Stepwise changes to a minibinder against a bacterial zinc transport protein

The target is a bacterial zinc transport system ATP-binding protein.

Target sequence: MSLPYIFIEDLEVKYGNKVVLEDIFLKVEKGEIVSIVGPNGGGKTTLLKVILGLKDYSKGTIKVLGKNPKEVDKKEIGYLPQREETAKNFPISVFETVLMGRYPKIGLFRKPGEKDKEIALESLKLVKMDHLKDENINKLSGGQRQRVFIARALAMEPKILILDEPSTGLDIVAQEDFYKILVEIRNKKEMSIIMVSHDIGVVSTFVDKIACLNKTIHYHGKSGTPIPKDVLEKVFGSNIQILVHDPHCKGCHRGEHD

Starting binder sequence: MLSKEFAEAIKQQIKKVKSKKDKKFLRKFKKKVKKPFMRQAILYYALEQMMDLGLSPLSDEILEKLAENIFKEMELYAEILKEIDKVLEQ

Predicted structure:
């Protein structure tokens, strides 16, 4: 079956009388990594909430795994929200943390078996944290803990992984390492990954598709295609112009267009 | 249930552990503390999942209050476990 895992057509979302999303068209294919980039307040979190079935919409059609969002089996969705790292002070091992991700599948009143432990370990291997499986998460860097939390979500064996600002706080090198891990996960698992980010720099070189969101989708296309300067201005405002490379540099072959 | 005052008293006794015999007992005690701690951690994760994915008819306010109570108890167990680990690593 070649139906997209997420299909959105003509979506409109309101809070009271204020339209926060309109004319949204987006497809996420099976096994595709898609980044939605845009400013804070541009509707990124609202769009994720609609996909998760947590926010109603006023117009349009949305299907997630072929179903209305509220009808989707949530065990098929791995979700990592943007959150403070309050758990970093707890003496829980890396392996114990990831194994907790099995409980939605097995239930709170059953113990994980050998299969669940194997899945937890394989999830750690996918994020390259299996060598630290016995360490306490409180001894890890922020980037390492992020990988462990992704592995916990992977332990549910989802079809779609949803990440809310997952690279926030990482330096450029750590961001590159993080996105390489996501590419490897997608390649090994045929998993679709959708993420939101406010930064288009490093993410644009690793994902399959980028969608620029500020109330509407102003642009969507394959990674590696230069984003028009006017789209960057509409989405991010004039401050983004300082960050735009010379159109003749090796990384920006066709940077500005009207 | 574990009170803040009882947890502090337990931590003070743990700080006094020195001998190999006492450290062996402390490793057994760690397992007894770790079990209820992990149960609370699993429940806390389940509550977060309910809020993040809209899986409960209970309001987020009620779920947040339940989560806060579980988190406070987890903190007390965690303080004891950290003190045990500190002593055992010496």
């Amino acid at each position: 079956m070649s139906l997209p895992y997420i299909f959105i057509e003509d979506l409109e979302v309101k809070y009271g009388n204020k339209v926060v999303l309109e004319d949204i068209f987006l497809k996420v294919e099976k096994g595709e990594i898609v980044s939605i980039v845009g400013p804070n307040g541009g509707g990124k979190t609202t769009l994720l909430k609609v996909i998760l079935g947590l926010k109603d919409y006023s117009k349009g059609t949305i299907k997630v795994l072929g179903k209305n969002p509220k009808e989707v089996d949530k065990k098929e969705i791995g979700y990592l929200p943007q959150r403070e790292e309050t758990a970093k002070n707890f003496p829980i091992s890396v392996f114990e943390t990831v194994l907790m991700g099995r409980y939605p599948k097995i239930g709170l009143f059953r113990k994980p078996g050998e299969k669940d432990k194997e899945i937890a370990l394989e999830s750690l291997k996918l994020v390259k944290m299996d060598h630290l499986k016995d360490e306490n998460i409180n001894k890890l860097s922020g980037g390492q803990r992020q990988r462990v939390f992704i592995a916990r979500a992977l332990a549910m064996e989802p079809k779609i992984l949803i990440l809310d600002e997952p690279s926030t706080g990482l330096d450029i090198v750590a961001q590159e390492d993080f996105y390489k891990i996501l590419v490897e996960i997608r390649n090994k698992k045929e998993m679709s990954i959708i993420m939101v980010s406010h930064d288009i720099g490093v993410v644009s070189t690793f994902v399959d598709k980028i969608a620029c969101l500020n109330k509407t989708i102003h642009y969507h296309g394959k990674s590696g295609t230069p984003i028009p300067k006017d789209v960057l201005e509409k989405v991010f405002g004039s401050n983004i112009q300082i960050l735009v490379h010379d159109p003749h540099c090796k990384g920006c072959h066709r940077g500005e267009h009207d | 249930m574990l009170s803040k005052e009882f947890a502090e008293a337990i931590k003070q006794q743990i700080k006094k552990v020195k001998s190999k015999k006492d450290k062996k007992f402390l490793r057994k005690f760690k397992k007894k503390v770790k079990k209820p701690f992990m149960r609370q951690a699993i429940l806390y994760y389940a509550l977060e999942q309910m809020m993040d994915l809209g899986l409960s008819p209970l309001s987020d306010e009620i779920l947040e209050k339940l989560a806060e109570n579980i988190f406070k108890e987890m903190e007390l167990y965690a303080e004891i476990l950290k003190e045990i680990d500190k002593v055992l690593e010496q």

Every structure and outcome described here is a computed prediction, not a measurement.

The first mutant makes the changes Phe37Met, Ile42Val and Tyr45Trp in the starting binder, which is the initial reference, and is disfavored by the calculation. In the binder's second helix, Phe37 lies against target Phe90, Pro91 and Ile92, whereas methionine reaches only Pro91. Val42 keeps target Met100 and Tyr103, and Trp45 adds target Pro104 to the tyrosine's partners, Met100, Gly101 and Arg152. Binder Lys82 also lets go of target Asn89. Thinner packing at 37 is a plausible cause, though the changes cannot be separated.

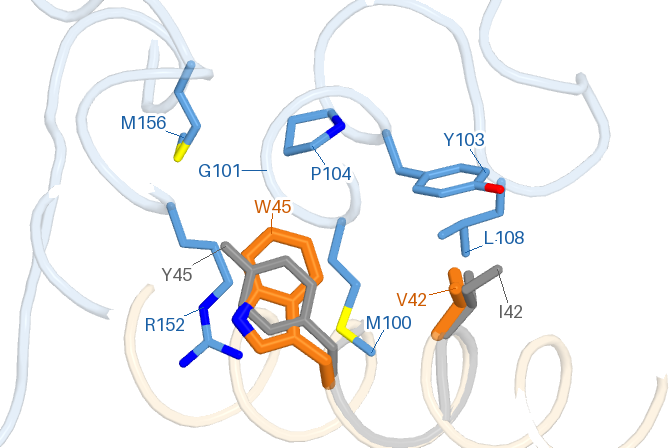
Tyr45Trp and Ile42Val near target Met100, Tyr103, Pro104 and Arg152, with old side chains gray, new ones orange and target residues blue. Each close-up shows one of several predicted models, with close polar atoms joined by dashes; the text follows the consensus of the predictions, so the two can differ.

Combining Ile42Val with Asp52Lys and Lys82Glu gives a predicted loss. Valine again keeps the contacts of isoleucine. Lys52 rests on target Tyr79 and Pro81, but a positive side chain cannot replace aspartate's salt bridge to target Arg83, and binder Glu48 loses its own bridge to that arginine. In the third helix, Glu82 only grazes target Asn89, whose backbone accepts a hydrogen bond from the original lysine. Either charge reversal, or the smaller valine, may contribute.

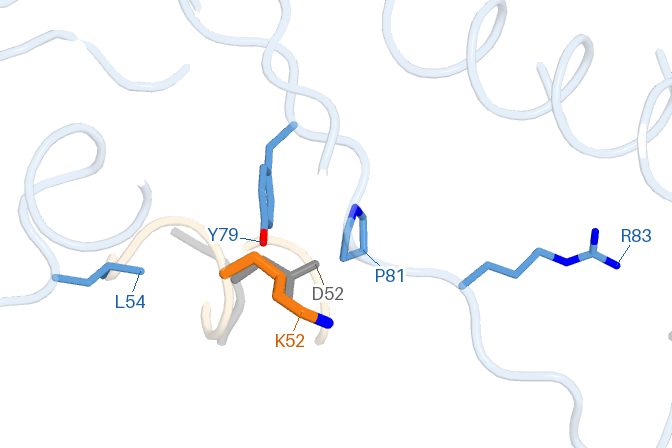
Asp52Lys beside target Leu54, Tyr79, Pro81 and Arg83.

Ile42Tyr, Tyr45Gln and Asp52Met together are predicted to be very harmful. The binder can no longer be placed reliably on the target, so only the old contacts offer clues. Tyrosine may be too bulky where Ile42 meets target Met100 and Tyr103, and glutamine removes the ring that covers target Met100 and Gly101.

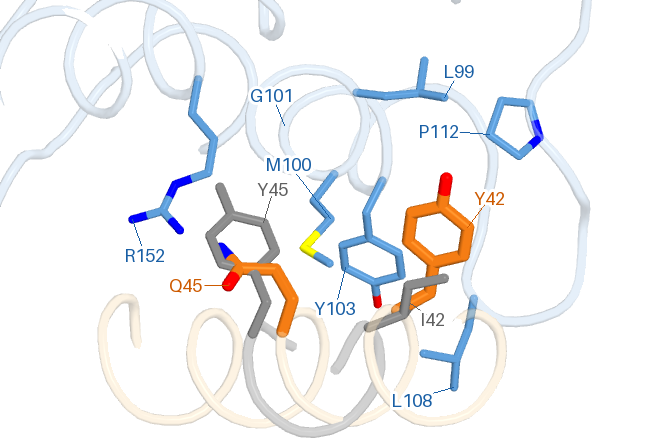
Ile42Tyr and Tyr45Gln with target Met100, Gly101, Tyr103 and Arg152.

The mutant carrying Met38Tyr, Ile42Asn and Leu43Thr is far inferior by the score, and its position on the target is also uncertain. In the reference, Met38 lies against target Ile92 and Glu96, while Leu43 just brushes target Leu108. The changes put a rigid ring in place of a flexible chain and turn two hydrophobic positions polar. Burying an amide without hydrogen-bond partners is costly, which makes Asn42 one suspect.

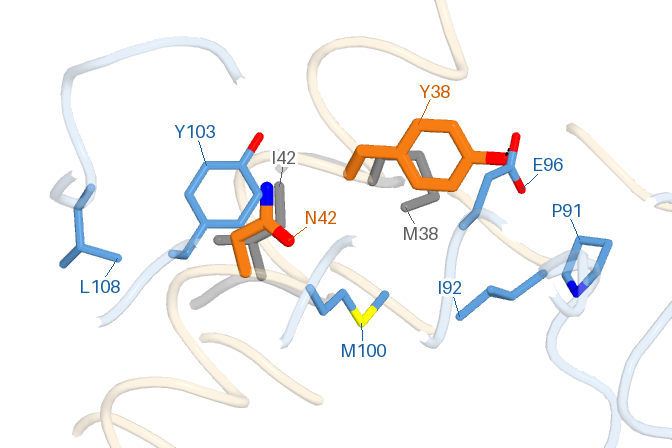
Ile42Asn and Met38Tyr with target Ile92, Glu96, Met100 and Tyr103.

With Ile42Thr, Asp52Ile and Met74Phe comes a large predicted loss, and no dependable model of the complex. Threonine brings a hydroxyl to the site facing target Met100, isoleucine cannot pair with target Arg83, and phenylalanine enlarges a side chain already touching target Phe90. Which of these matters is unresolved.

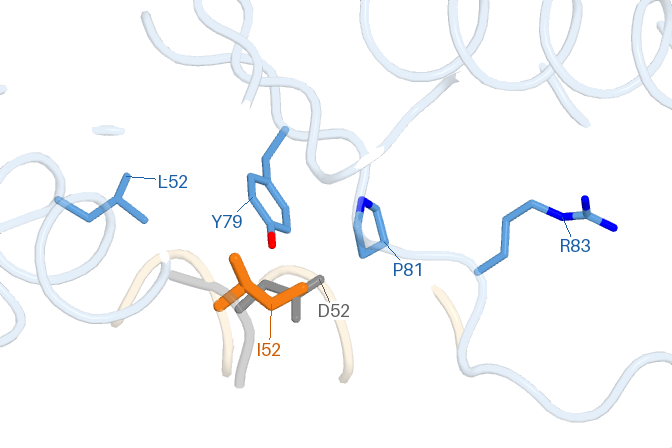
Asp52Ile with target Leu52, Tyr79, Pro81 and Arg83.

Phe71Trp, Asp85Trp and Glu89Tyr, all in the third helix, are strongly disfavored by the calculation. In the reference, Phe71 sits against target Thr86 and Phe90, Asp85 skims target Asn136, and Glu89 forms a salt bridge with target Lys139. The mutant's placement is too uncertain to yield new contacts. This face may lack room for the large rings, or it may miss the negative charges.

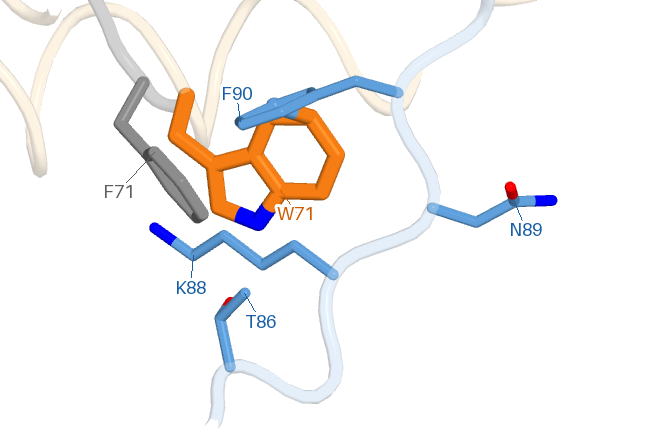
Phe71Trp with target Thr86, Lys88, Asn89 and Phe90.

Introducing Asp52Gly, Phe71Lys and Ala78Gly is predicted to be harmful. Gly52 gives up target Tyr79 and Arg83, Lys71 leaves target Phe90, and Gly78 hardly reaches target Phe90 and Pro91, where the alanine methyl fits. Binder Tyr45 gains target Pro104, but other contacts disappear, including that of binder Phe37 with target Pro91. Lost hydrophobic packing is a likely cost, and glycine also tends to destabilize helices.

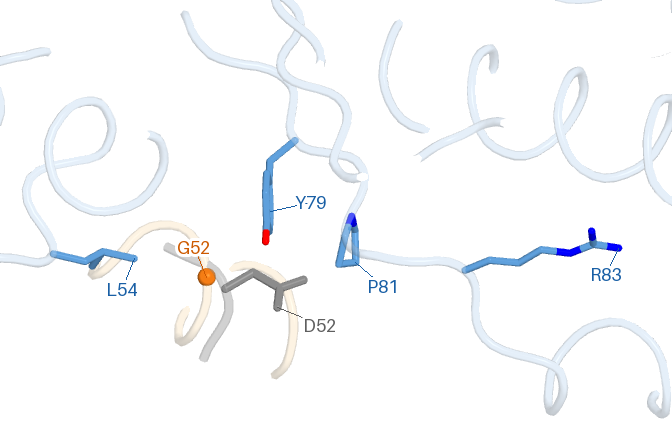
Asp52Gly near target Leu54, Tyr79, Pro81 and Arg83.

Ala46Leu, Asp52Asn and Phe71Tyr produce a predicted gain, and this mutant becomes the reference. In the second helix, Ala46 touches only target Leu108, while the longer leucine spans Tyr103, Pro104 and Leu108. Binder Tyr45 also picks up target Pro104. Asn52 stays on target Tyr79, and Tyr71 keeps target Phe90 but not Thr86. The salt bridges to target Arg83 vanish, binder Ile42 leaves target Met100, and binder Leu53 leaves target Tyr79. Better filling around position 46 may outweigh these losses, and the bridges appear dispensable.

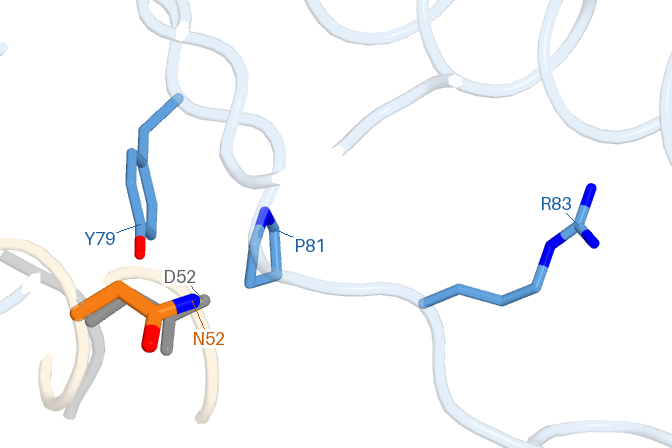
Asp52Asn beside target Tyr79, Pro81 and Arg83.

Added to this reference, Lys34Leu, Met38Asn and Glu75Phe are far inferior by the score. Lys34, in the second helix, forms a salt bridge with target Glu96 and a hydrogen bond to the backbone of target Pro91. Leucine can do neither and finds no lasting partner. Asn38 only skims target Ile92 and Glu96, and Phe75 makes less contact with target Phe90 than glutamate does. Losing the lysine's polar anchor probably contributes, and the added hydrophobic groups gain no packing in return.

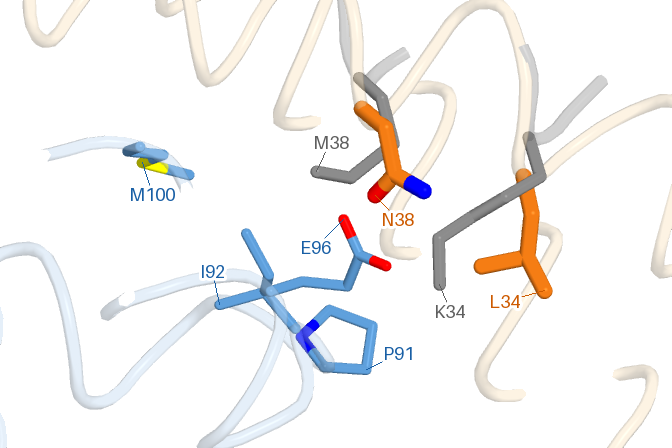
Met38Asn and Lys34Leu near target Pro91, Ile92, Glu96 and Met100.

The combination of Tyr45Phe, Leu55Thr and Glu73Gln is favored by the calculation, and all three changes pass into the reference. Phe45 covers target Met100, Gly101, Pro104 and Arg152 just as tyrosine does, so the hydroxyl seems unnecessary. Thr55, in a loop, keeps target Lys74, and position 73 has no stable target contact before or after. Binder Arg39 gains a hydrogen bond to the backbone of target Leu108. That may help, but the contacts at the changed positions do not explain the gain.

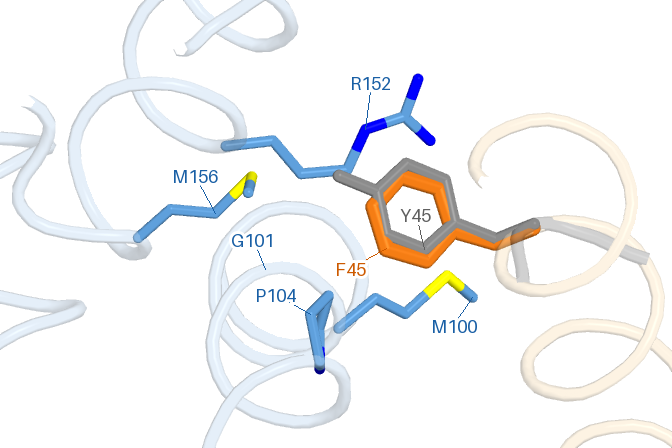
Tyr45Phe among target Met100, Gly101, Pro104, Arg152 and Met156.

Lys34Arg, Ile42Leu and Glu75Ile are predicted to be harmless, with no clear gain, so the reference stands. Arginine reproduces the lysine's bonds to target Pro91 and Glu96, and Ile75 stays against target Phe90. Leu42 extends from target Tyr103 to Met100 and Leu108, while binder Leu46 loses Tyr103. The mutant is probably tolerated because each new side chain can do the job of the old one.

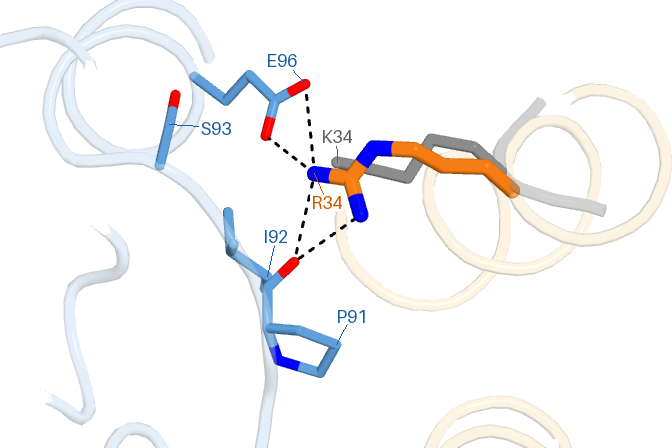
Lys34Arg beside target Pro91, Ile92, Ser93 and Glu96.

Making Arg39Phe, Leu46Phe and Leu81Phe results in a predicted loss. Phe39 loses both the hydrogen bond and the packing that arginine has with target Leu108. Phe46, although larger than leucine, keeps only Leu108 and misses target Tyr103 and Pro104, suggesting that a flat ring fits this site poorly. Phe81 still meets target Pro91, but binder Phe37 parts from target Ile92, and binder Glu75 from target Phe90.

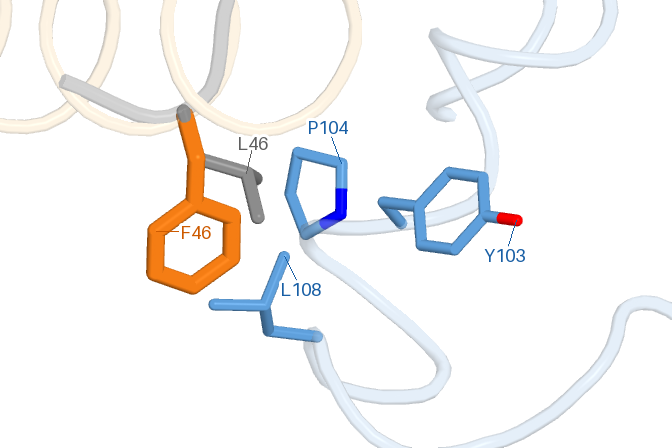
Leu46Phe with target Tyr103, Pro104 and Leu108.

Phe45Met, joined by the reversions Leu46Ala and Tyr71Phe, is inferior by the score. Met45 retains only target Met100, and Ala46 only target Leu108. Phe71 regains target Thr86, evidently without making up the difference. Neither 45 nor 46 now touches target Pro104, which supports the inference that covering this patch matters.

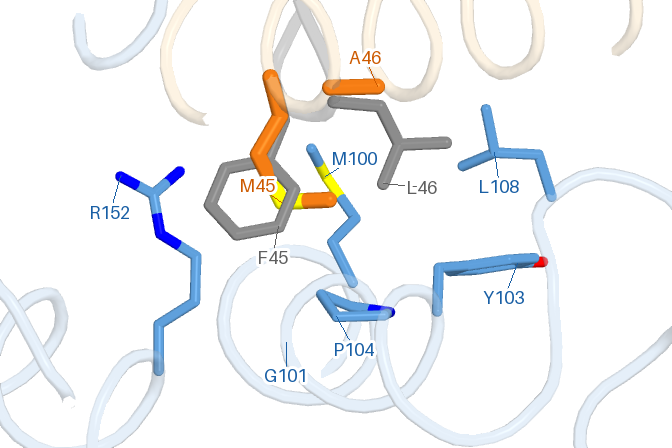
Phe45Met and Leu46Ala near target Met100, Tyr103, Pro104 and Leu108.

For Met38Trp, Arg39Glu and Leu46Phe, the predicted loss is large. Trp38 stays on target Glu96 but trades Ile92 for Met100. Glu39, whose charged side chain cannot donate a hydrogen bond as arginine does, comes away from target Leu108. Phe46 touches target Tyr103 and Leu108 but again misses Pro104. The outcome is worse than with the earlier Phe46 mutant, which points toward the bulk at 38 or the reversed charge at 39.

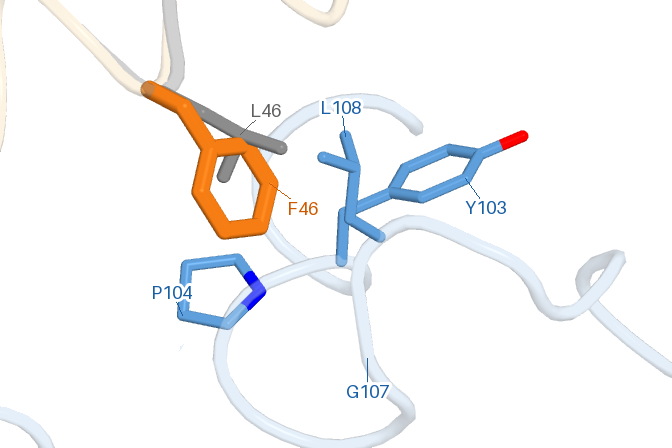
Leu46Phe with target Tyr103, Pro104, Gly107 and Leu108.

Phe45Asn, Asn52Gln and Leu53Ile are predicted to be very harmful. Asn45 keeps target Met100 and forms a hydrogen bond to target Arg152, but uncovers Gly101 and Pro104. The other changes keep their old partners, with Gln52 adding target Pro81 and Ile53 adding target Tyr79. The missing ring is therefore the likeliest cause, and a new hydrogen bond seems a poor exchange for broad nonpolar contact.

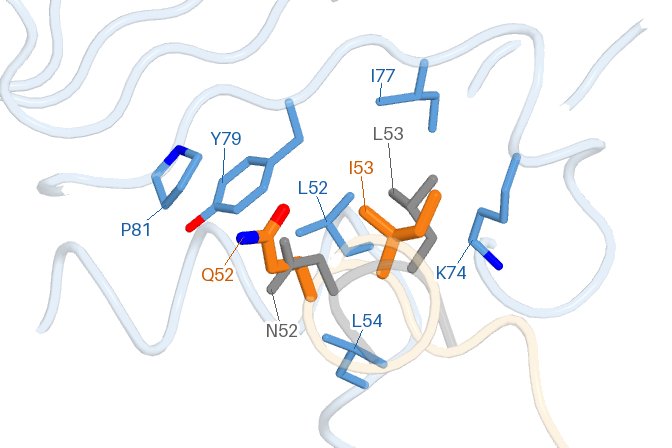
Leu53Ile and Asn52Gln near target Lys74, Ile77, Tyr79 and Pro81.

The mutant with Phe37Tyr, Met38Lys and Met74Phe is strongly disfavored by the calculation. Tyr37 forms a hydrogen bond to the backbone of target Pro91 but leaves Phe90, Lys38 forms a salt bridge with target Glu96, and Phe74 adds Pro91. Further packing appears elsewhere. However, binder Lys34 loses its bonds to those same residues, Pro91 and Glu96, and binder Arg39 loses its hydrogen bond to target Leu108. The new polar groups may simply displace interactions that were better placed.

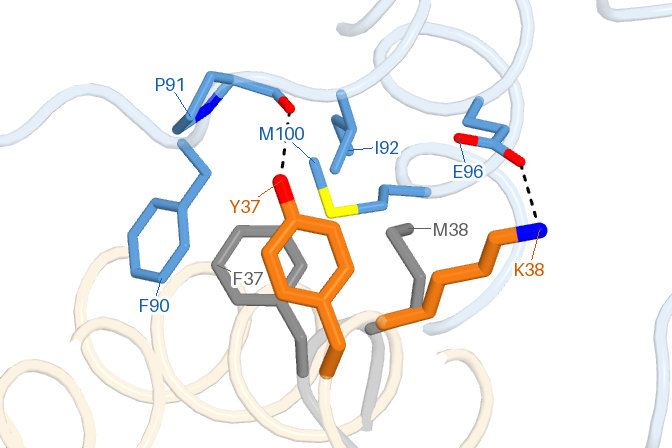
Phe37Tyr and Met38Lys beside target Phe90, Pro91, Ile92 and Glu96.

The best design overall carries Tyr45Phe, Ala46Leu, Asp52Asn, Leu55Thr, Phe71Tyr and Glu73Gln. It is far superior to the start by the score, and its interface is predicted with confidence.

Final binder sequence: MLSKEFAEAIKQQIKKVKSKKDKKFLRKFKKKVKKPFMRQAILYFLLEQMMNLGTSPLSDEILEKLAENIYKQMELYAEILKEIDKVLEQ

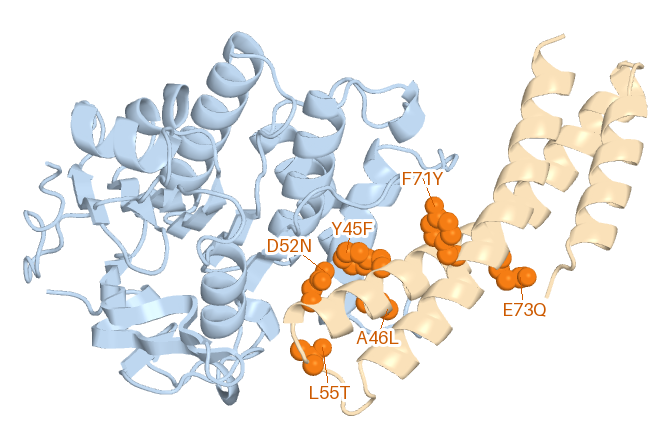
The whole final complex, with the target pale blue, the binder pale orange and side chains that differ from the start as orange spheres.

The predictions favor a binder whose second helix covers target Met100, Gly101, Tyr103, Pro104 and Leu108 with well-fitted hydrophobic side chains. That means a phenyl ring at binder position 45, leucine at 46, and isoleucine or leucine at 42. Around target Phe90, Pro91 and Ile92, they favor keeping binder Phe37 and Met38, supported by Tyr71, Met74, Ala78 and Leu81 from the third helix. The preferred polar anchors are lysine or arginine at 34, facing target Glu96 and the Pro91 backbone, and arginine at 39, facing the backbone of target Leu108. Neutral asparagine serves at 52, without a salt bridge to target Arg83.

The predictions argue against small polar residues at binder positions 42 and 45, alanine or phenylalanine at 46, glycine in the contacting helices, and replacements that remove or compete with the polar anchors. Every mutant that replaces Met38 shows a large predicted loss. Because the changes always come in groups, each of these preferences is an inference about a position and not an isolated effect.